Researcher: The target is a TIR domain-containing protein from Mesoplasma florum, possibly just one domain of it: MAKNIFISYVHKMNEIDKNKLSNILKLLEYNDCSVKKGEIKEKINDKKIFKEIKINYLSKADITIVLLDQHTMHRKHVDWEIKHSLKLLKKEKLEKIIFLFLKDYSNNNLFSEENCGKRISRIFNNNLASFDYFDNVIKDNKLIDILIKYSFNQNSKNFKGVMYKKLKQNLDCKICEKIN

The starting antibody Fv, numbered sequentially along each chain, is: VH: DVQLQESGPSLVKPSQTLSLTCSVTGDIRFAHYWSWIRKFPGNRLEYMGFVLQNIGEEYNPSLKSRISITRDTSKNQYYLDLNSVTTEDTATYYCANVGPQYWGQGTLVTVSA VL: DIVLTQSPATLSVTPGNSVSLSCRASQSVGKFLHWYQQKSHESPRLLIKYASQLLSGIPSRFSGSGSGTDFTLSINSVETEDFGMYFCQQGYEDPLTFGGGTKLEIK

Computed backbone of the complex, before any changes:
Amino acid sequence: MAKNIFISYVHKMNEIDKNKLSNILKLLEYNDCSVKKGEIKEKINDKKIFKEIKINYLSKADITIVLLDQHTMHRKHVDWEIKHSLKLLKKEKLEKIIFLFLKDYSNNNLFSEENCGKRISRIFNNNLASFDYFDNVIKDNKLIDILIKYSFNQNSKNFKGVMYKKLKQNLDCKICEKIN
Amino acid sequence: DVQLQESGPSLVKPSQTLSLTCSVTGDIRFAHYWSWIRKFPGNRLEYMGFVLQNIGEEYNPSLKSRISITRDTSKNQYYLDLNSVTTEDTATYYCANVGPQYWGQGTLVTVSA
Amino acid sequence: DIVLTQSPATLSVTPGNSVSLSCRASQSVGKFLHWYQQKSHESPRLLIKYASQLLSGIPSRFSGSGSGTDFTLSINSVETEDFGMYFCQQGYEDPLTFGGGTKLEIK
Repeated sequence: MAKNIFISYVHKMNEIDKNKLSNILKLLEYNDCSVKKGEIKEKINDKKIFKEIKINYLSKADITIVLLDQHTMHRKHVDWEIKHSLKLLKKEKLEKIIFLFLKDYSNNNLFSEENCGKRISRIFNNNLASFDYFDNVIKDNKLIDILIKYSFNQNSKNFKGVMYKKLKQNLDCKICEKIN
Repeated sequence: DVQLQESGPSLVKPSQTLSLTCSVTGDIRFAHYWSWIRKFPGNRLEYMGFVLQNIGEEYNPSLKSRISITRDTSKNQYYLDLNSVTTEDTATYYCANVGPQYWGQGTLVTVSA
Repeated sequence: DIVLTQSPATLSVTPGNSVSLSCRASQSVGKFLHWYQQKSHESPRLLIKYASQLLSGIPSRFSGSGSGTDFTLSINSVETEDFGMYFCQQGYEDPLTFGGGTKLEIK
């Protein structure tokens, strides 16, 4: 059975990147179980949208991949998907979470709250996810296959401090306001 | 872009350990993962194994008892150690990414008394 | 391990003619079959990935086809720069394995 991969991303900003990854995953014979364009009716209620995502998409995922840029931490729906993926990971219903950095990060500050936001920074500090750069996956498709197939080196998972309340609204950001 | 250069001895005696270095230059953000591949006389290629940051290493089962691939992130270098070599380990050794698509120039290692 | 058998072992061709190189896998590898060129004193160069996807910068006279167990690399109107060794490689199952190669030489 092909593994089900849920891709979490900022829909209005990263659709092209998500489509590139989805094509690579299909080529590698993985199933992209993410929300496709038009699959969820236009909604006036965020709560109903996320309930749909949890029940019909995240619940089926074996692996969550997050496309991470400097705006990801501002987006409530991405935060909700990450938090729910952590819940599934803690219950051993999700195998792993993988972060792919899109760009604009230096290696010496990669996991800081400034680059990732509070929840994601803590995820990395607690060794709850693996990561690589998106461009590495594009240049060498075998890399994402390896990240999916092999366990990363950690002996225990520490969920301290990562399960705090989810964002109620998008955080303020001049770039994010342009796409709202 | 990334550049790869293999270095190490060109002659090793049987029963010794063959030790090679892959030096990575260029955009080091792409230097998280590398593999070793060797080409025997007669043009047979063998994938030896790889090392990734936060995954560790995986080896060709035929070499698993003798091979170690390690990394020094401070030097952007990757190392191959092959123990207990015989004349049958004579080959050109390449470092490469895991695809592989980007290959080093290769270094010929001869195992003989 | 998956064995890849390439044929012919050597192929002599006059520049301008077209050739096809065969790679046969001991079991199905789907489309996870890649083709490399290696000229004398050079490192292998990836030409085609996933059976038929031509890499950027590779001349359009190269093409690949097949799936499962039988694969073909075709070179339309061979040029003098095309002479050298050609290897197939499967990416379906670890350890990754290579074919024994086909030497393309001038007739």

Where do they meet?

Modeller: Every structure here is computed, and every statement about binding rests on a prediction, not a measurement. The heavy chain covers target helix residues L143, I146 and L147, the loop at Y150 and F152, and the strand from F131 to Y133. Its CDR-H3 hydrogen-bonds to target D140, while the light chain reaches target K142, L27 and L28.

Researcher: What does heavy-chain V98G with light-chain Y50F do?

Modeller: Predicted affinity is far lower than the start's. Heavy-chain V98 lies against target K142 and I146, and light-chain Y50 against target L27 and L28. Glycine removes a side chain and phenylalanine a hydroxyl, but the variant has no reliable pose, and this pair alone cannot separate their effects.

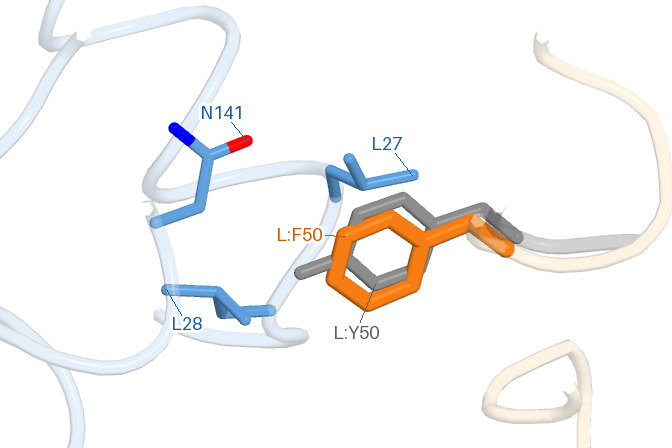
Light-chain Y50F overlaid on the earlier pose, with the old side chain gray, the new one orange, and target L27, L28 and N141 blue. Only one of the repeated predictions is pictured each time, with dashes for its possible hydrogen bonds; the description keeps to bonds found in a majority of the models.

Researcher: And light-chain D94N?

Modeller: It is expected to reduce affinity. The aspartate forms a salt bridge with target K142 and a hydrogen bond to target Y150. Asparagine, similar in size but neutral, holds neither, suggesting that the charge matters.

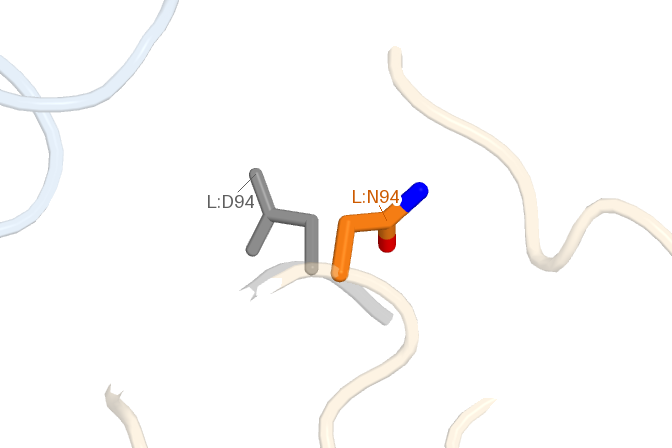
Light-chain D94N, with the earlier binder overlaid on the new pose.

Researcher: What about heavy-chain E58F with light-chain G91Q?

Modeller: Predicted affinity is about the same, so the start remains the running best. Phenylalanine rests on target Y150 as the glutamate does, and glutamine makes fuller contact with target K142. Contacts elsewhere come and go, perhaps cancelling out.

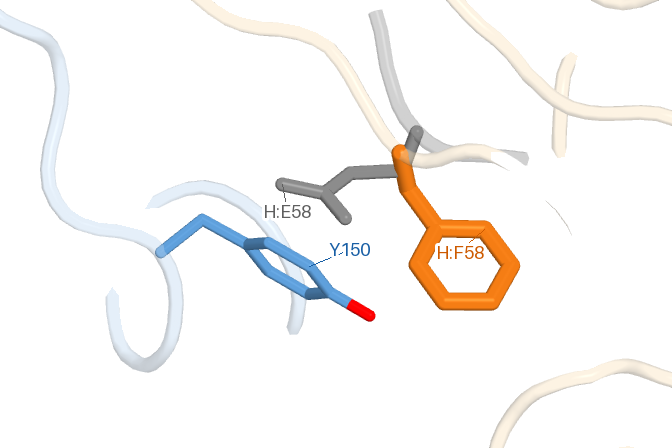
Heavy-chain E58F beside target Y150.

Researcher: How does heavy-chain Y33D/G56Y fare?

Modeller: It is predicted to diminish binding. Heavy-chain Y33 sits against target N136, D140 and L143. Aspartate hydrogen-bonds to that asparagine but brings a negative charge close to target D132. Repulsion may outweigh the contacts that heavy-chain Y56 gains with target Y150 and F152.

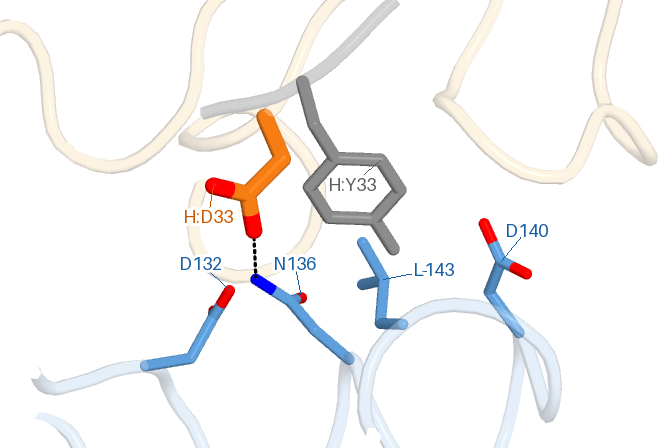
Heavy-chain Y33D among target D132, N136, D140 and L143.

Researcher: And heavy-chain F30I/F50I?

Modeller: Predicted affinity is much lower, and the variant cannot be placed with confidence. Originally, heavy-chain F30 covers target D135, N136 and K139, while heavy-chain F50 meets target I146 and Y150. Isoleucine may lack the ring's reach at either position.

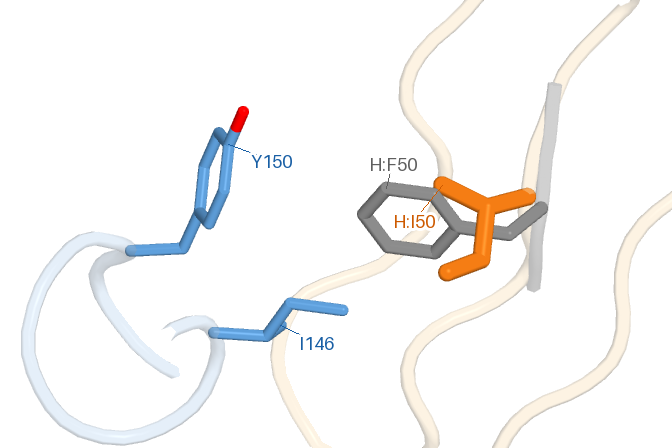
Heavy-chain F50I overlaid on the earlier pose, near target I146 and Y150.

Researcher: What happens with heavy-chain F30D/I55T?

Modeller: The pair is expected to reduce affinity sharply. Aspartate gains a salt bridge with target K139 but gives up the ring's packing. Heavy-chain I55 nestles among target L147, Y150 and F152, whereas threonine only grazes F152. Losing nonpolar surface at either site could be responsible.

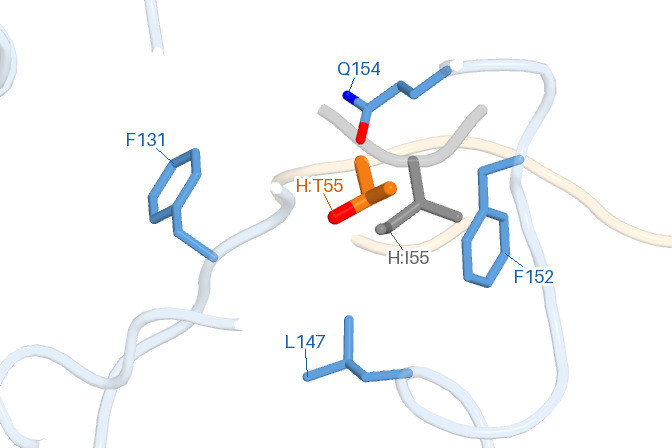
Heavy-chain I55T near target F131, L147 and F152, with the earlier binder overlaid on the new pose.

Researcher: And light-chain Y50S?

Modeller: This substitution is predicted to diminish binding greatly. No dependable pose emerges, but serine is probably too small and polar to replace a ring lying against target L27 and L28.

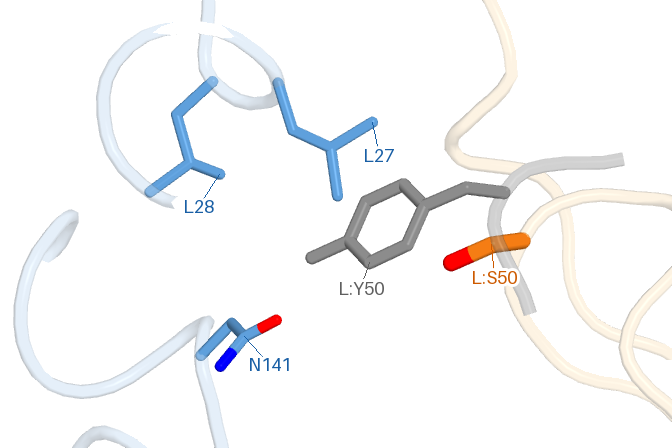
Light-chain Y50S with target L27, L28 and N141.

Researcher: What about heavy-chain F50Q?

Modeller: Predicted affinity is far lower, and the pose is uncertain. A flexible, polar amide presumably suits the nonpolar surfaces of target I146 and Y150 less well than phenylalanine.

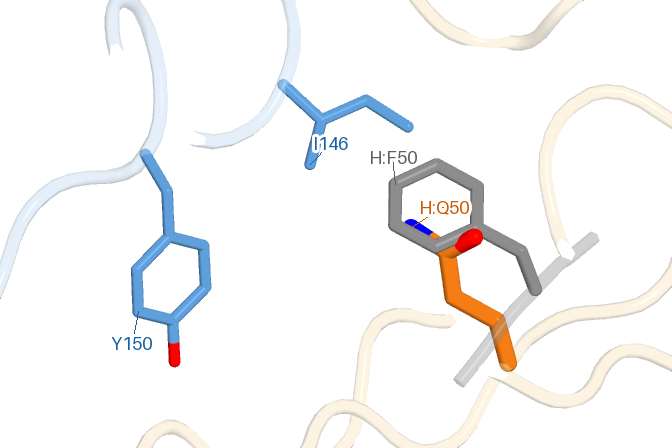
Heavy-chain F50Q beside target I146 and Y150.

Researcher: How about heavy-chain I55L?

Modeller: It is expected to reduce affinity. Leucine keeps target F152 but loses the packing against target L147 and Y150 and the backbone hydrogen bond to target N153. Since the side chains are isomers, shape seems to matter as well as hydrophobicity.

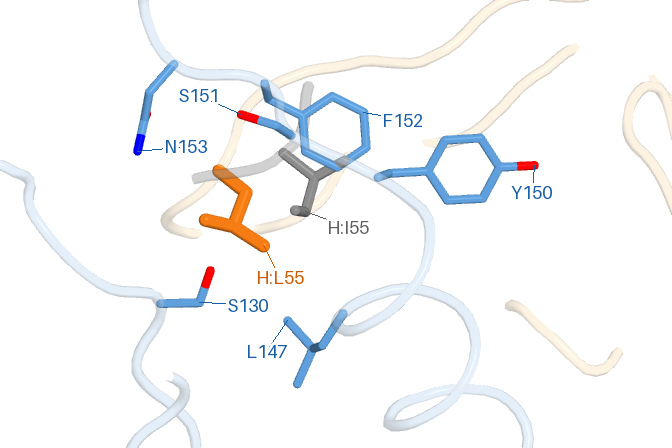
Heavy-chain I55L among target L147, Y150, F152 and N153.

Researcher: And heavy-chain F30T/G99S?

Modeller: Predicted affinity is essentially unchanged. Threonine merely brushes target N136, where the ring packs broadly, and serine hydrogen-bonds to target D140, as the glycine backbone does. Heavy-chain Y33 gains a hydrogen bond to target D132, so the lost ring may be dispensable or compensated for. Neither substitution is kept.

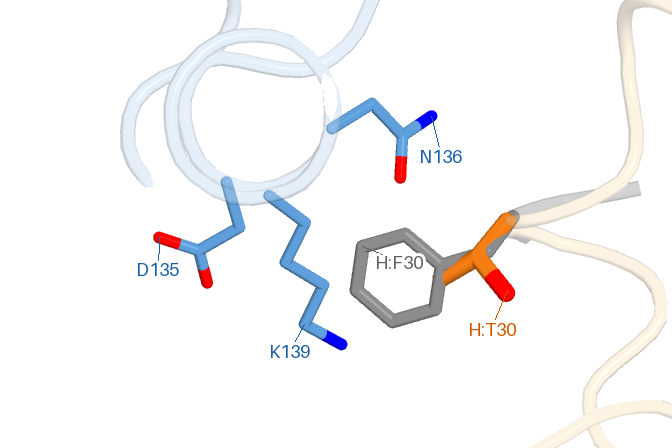
Heavy-chain F30T near target D135, N136 and K139.

Researcher: What does light-chain G91S do?

Modeller: It is predicted to boost binding, and this variant becomes the running best. Both glycine and serine only skim target K142, so the contacts do not explain the gain.

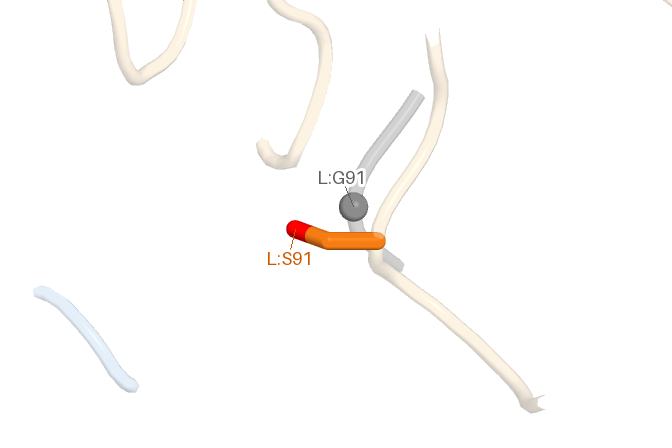
A close-up of light-chain G91S.

Researcher: On that background, what about heavy-chain E58Y with light-chain K31F?

Modeller: Predicted affinity is lower. Heavy-chain E58 lies against target Y150 and F152 in the running best, but tyrosine finds no lasting contact here. The light-chain phenylalanine just brushes target E29, replacing a lysine with no stable target partner. Either substitution could be responsible.

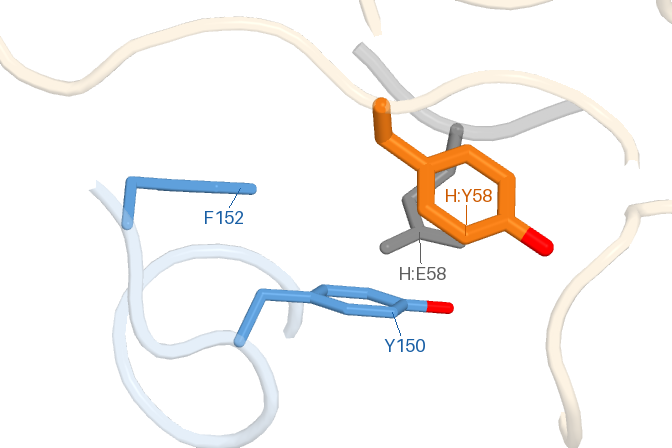
Heavy-chain E58Y with target Y150 and F152.

Researcher: And heavy-chain Y33P with light-chain Y50S?

Modeller: Together they are expected to reduce affinity greatly. Proline retains target L143 but loses N136 and D140, and serine scarcely reaches target L27. That serine already carries a large predicted penalty alone, so proline's share is unclear.

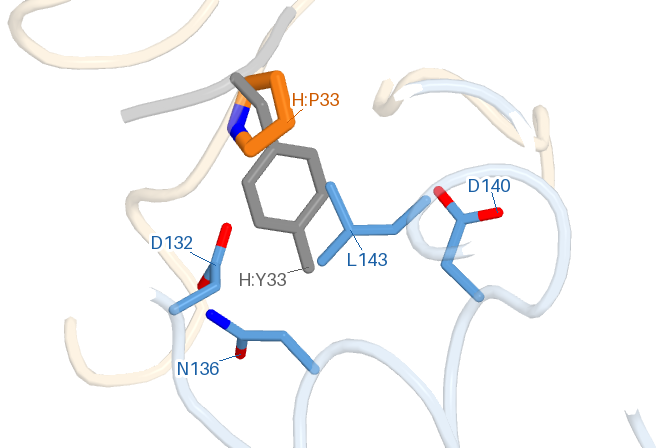
Heavy-chain Y33P among target D132, N136, D140 and L143.

Researcher: How does heavy-chain L52F with light-chain D94T fare?

Modeller: Predicted affinity is much lower. The pose shifts, with phenylalanine meeting target I146 and Y150 instead of leucine's partners, L143 and I146. Threonine loses the links to target K142 and Y150, and heavy-chain N97 loses its hydrogen bond to target D140. Added bulk and lost charge may both contribute.

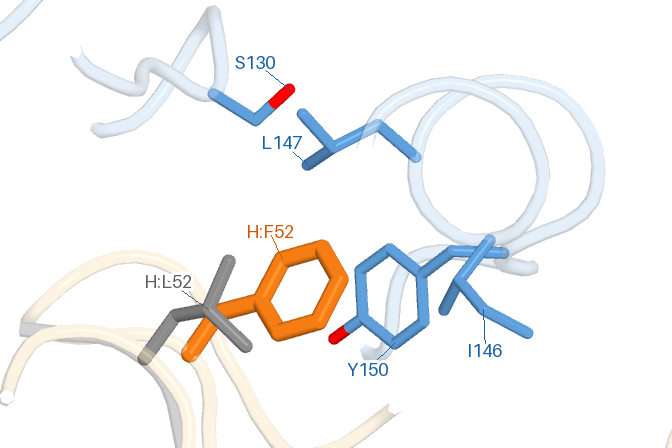
Heavy-chain L52F near target I146, L147 and Y150, with the earlier binder overlaid on the new pose.

Researcher: What about heavy-chain N54S/E58Y?

Modeller: This pair is expected to enhance affinity, and both join the running best. Serine keeps asparagine's contact with target F131, adds a hydrogen bond to its backbone and reaches target S130. Tyrosine takes over glutamate's contacts with target Y150 and F152. The smaller serine may fit the strand more closely, but neither substitution is isolated, and the same tyrosine fares differently alongside light-chain K31F.

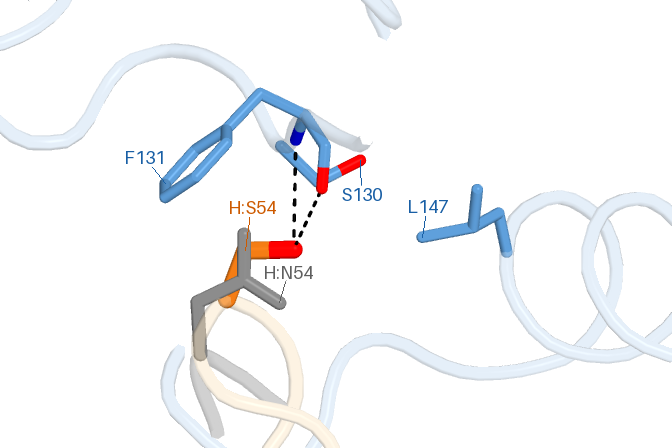
Heavy-chain N54S beside target S130, F131 and L147.

Researcher: And heavy-chain H32F/L52H?

Modeller: Predicted affinity is higher, making this the running best. Phenylalanine extends the old contact with target Y133 across F131 and D132. Heavy-chain H52 trades leucine's packing against target L143, I146 and L147 for hydrogen bonds to target D132 and the F131 backbone. Fuller engagement of the strand plausibly explains the joint gain.

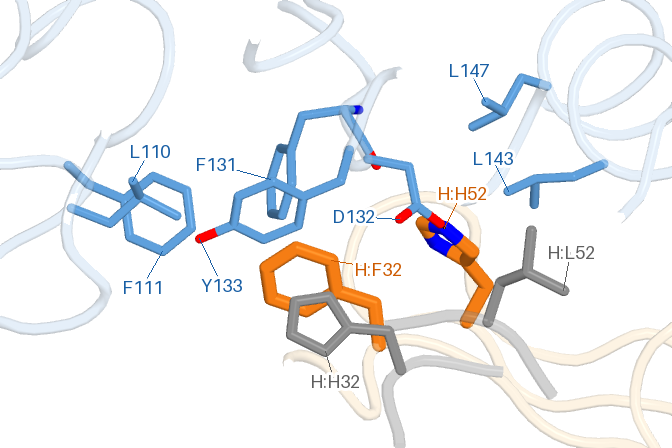
Heavy-chain H32F/L52H with target F131, D132, Y133, L143 and L147.

Researcher: What does light-chain Y50F do here?

Modeller: Predicted affinity hardly moves, and tyrosine stays. Both rings lie against target L27 and L28, so the hydroxyl seems unnecessary. This points toward heavy-chain V98G as the liability in the first variant, although the background differs.

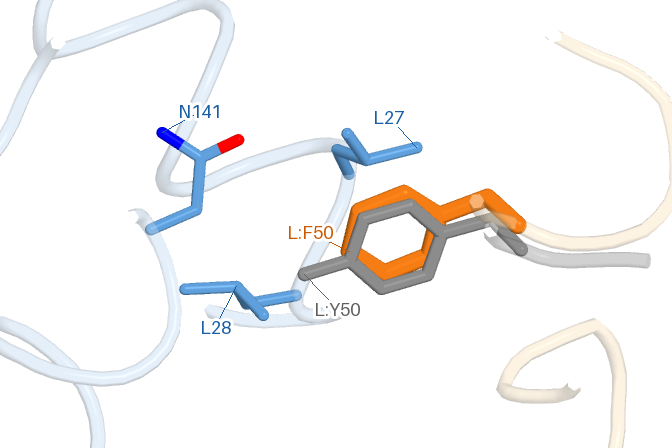
Light-chain Y50F beside target L27, L28 and N141.

Researcher: Which design is best overall?

Modeller: The one combining heavy-chain H32F/L52H/N54S/E58Y with light-chain G91S. Its predicted affinity is far higher than the start's, and its interface is modelled with confidence. Its sequence is: VH: DVQLQESGPSLVKPSQTLSLTCSVTGDIRFAFYWSWIRKFPGNRLEYMGFVHQSIGEYYNPSLKSRISITRDTSKNQYYLDLNSVTTEDTATYYCANVGPQYWGQGTLVTVSA VL: DIVLTQSPATLSVTPGNSVSLSCRASQSVGKFLHWYQQKSHESPRLLIKYASQLLSGIPSRFSGSGSGTDFTLSINSVETEDFGMYFCQQSYEDPLTFGGGTKLEIK

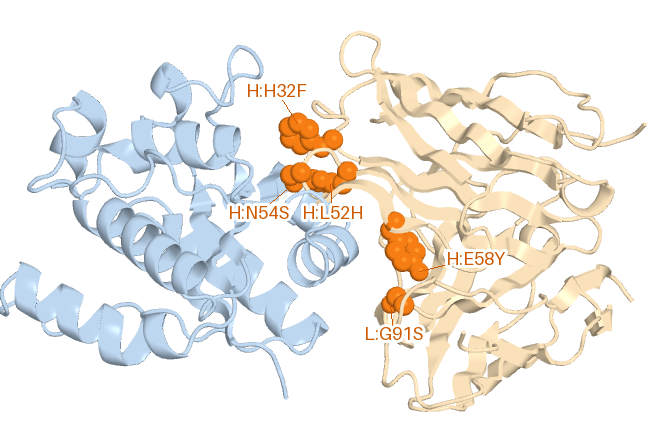
The final complex, with the target pale blue, the binder pale orange, and side chains that differ from the start as orange spheres.

Researcher: What does this target want from a binder?

Modeller: The predictions favor well-fitted nonpolar side chains over target I146, L147, Y150 and F152: a ring at heavy-chain 50, isoleucine at heavy-chain 55 and probably valine at heavy-chain 98, with heavy-chain Y58 alongside. Target L27 and L28 suit either tyrosine or phenylalanine at light-chain 50.

They also favor specific polar partners: light-chain D94 for target K142, and heavy-chain Y33, N97 and the CDR-H3 backbone for target D140. Along the target strand, heavy-chain F32 supplies a ring while heavy-chain H52 and S54 supply hydrogen bonds, though their support comes from paired substitutions. Serine is preferred to glycine at light-chain 91, for no evident structural reason.

The predictions argue against polar replacements for the ring at position 50 of either chain, neutralizing light-chain D94, or reshaping heavy-chain I55. More tentatively, they disfavor an acidic side chain beside target D132 and glycine at heavy-chain 98.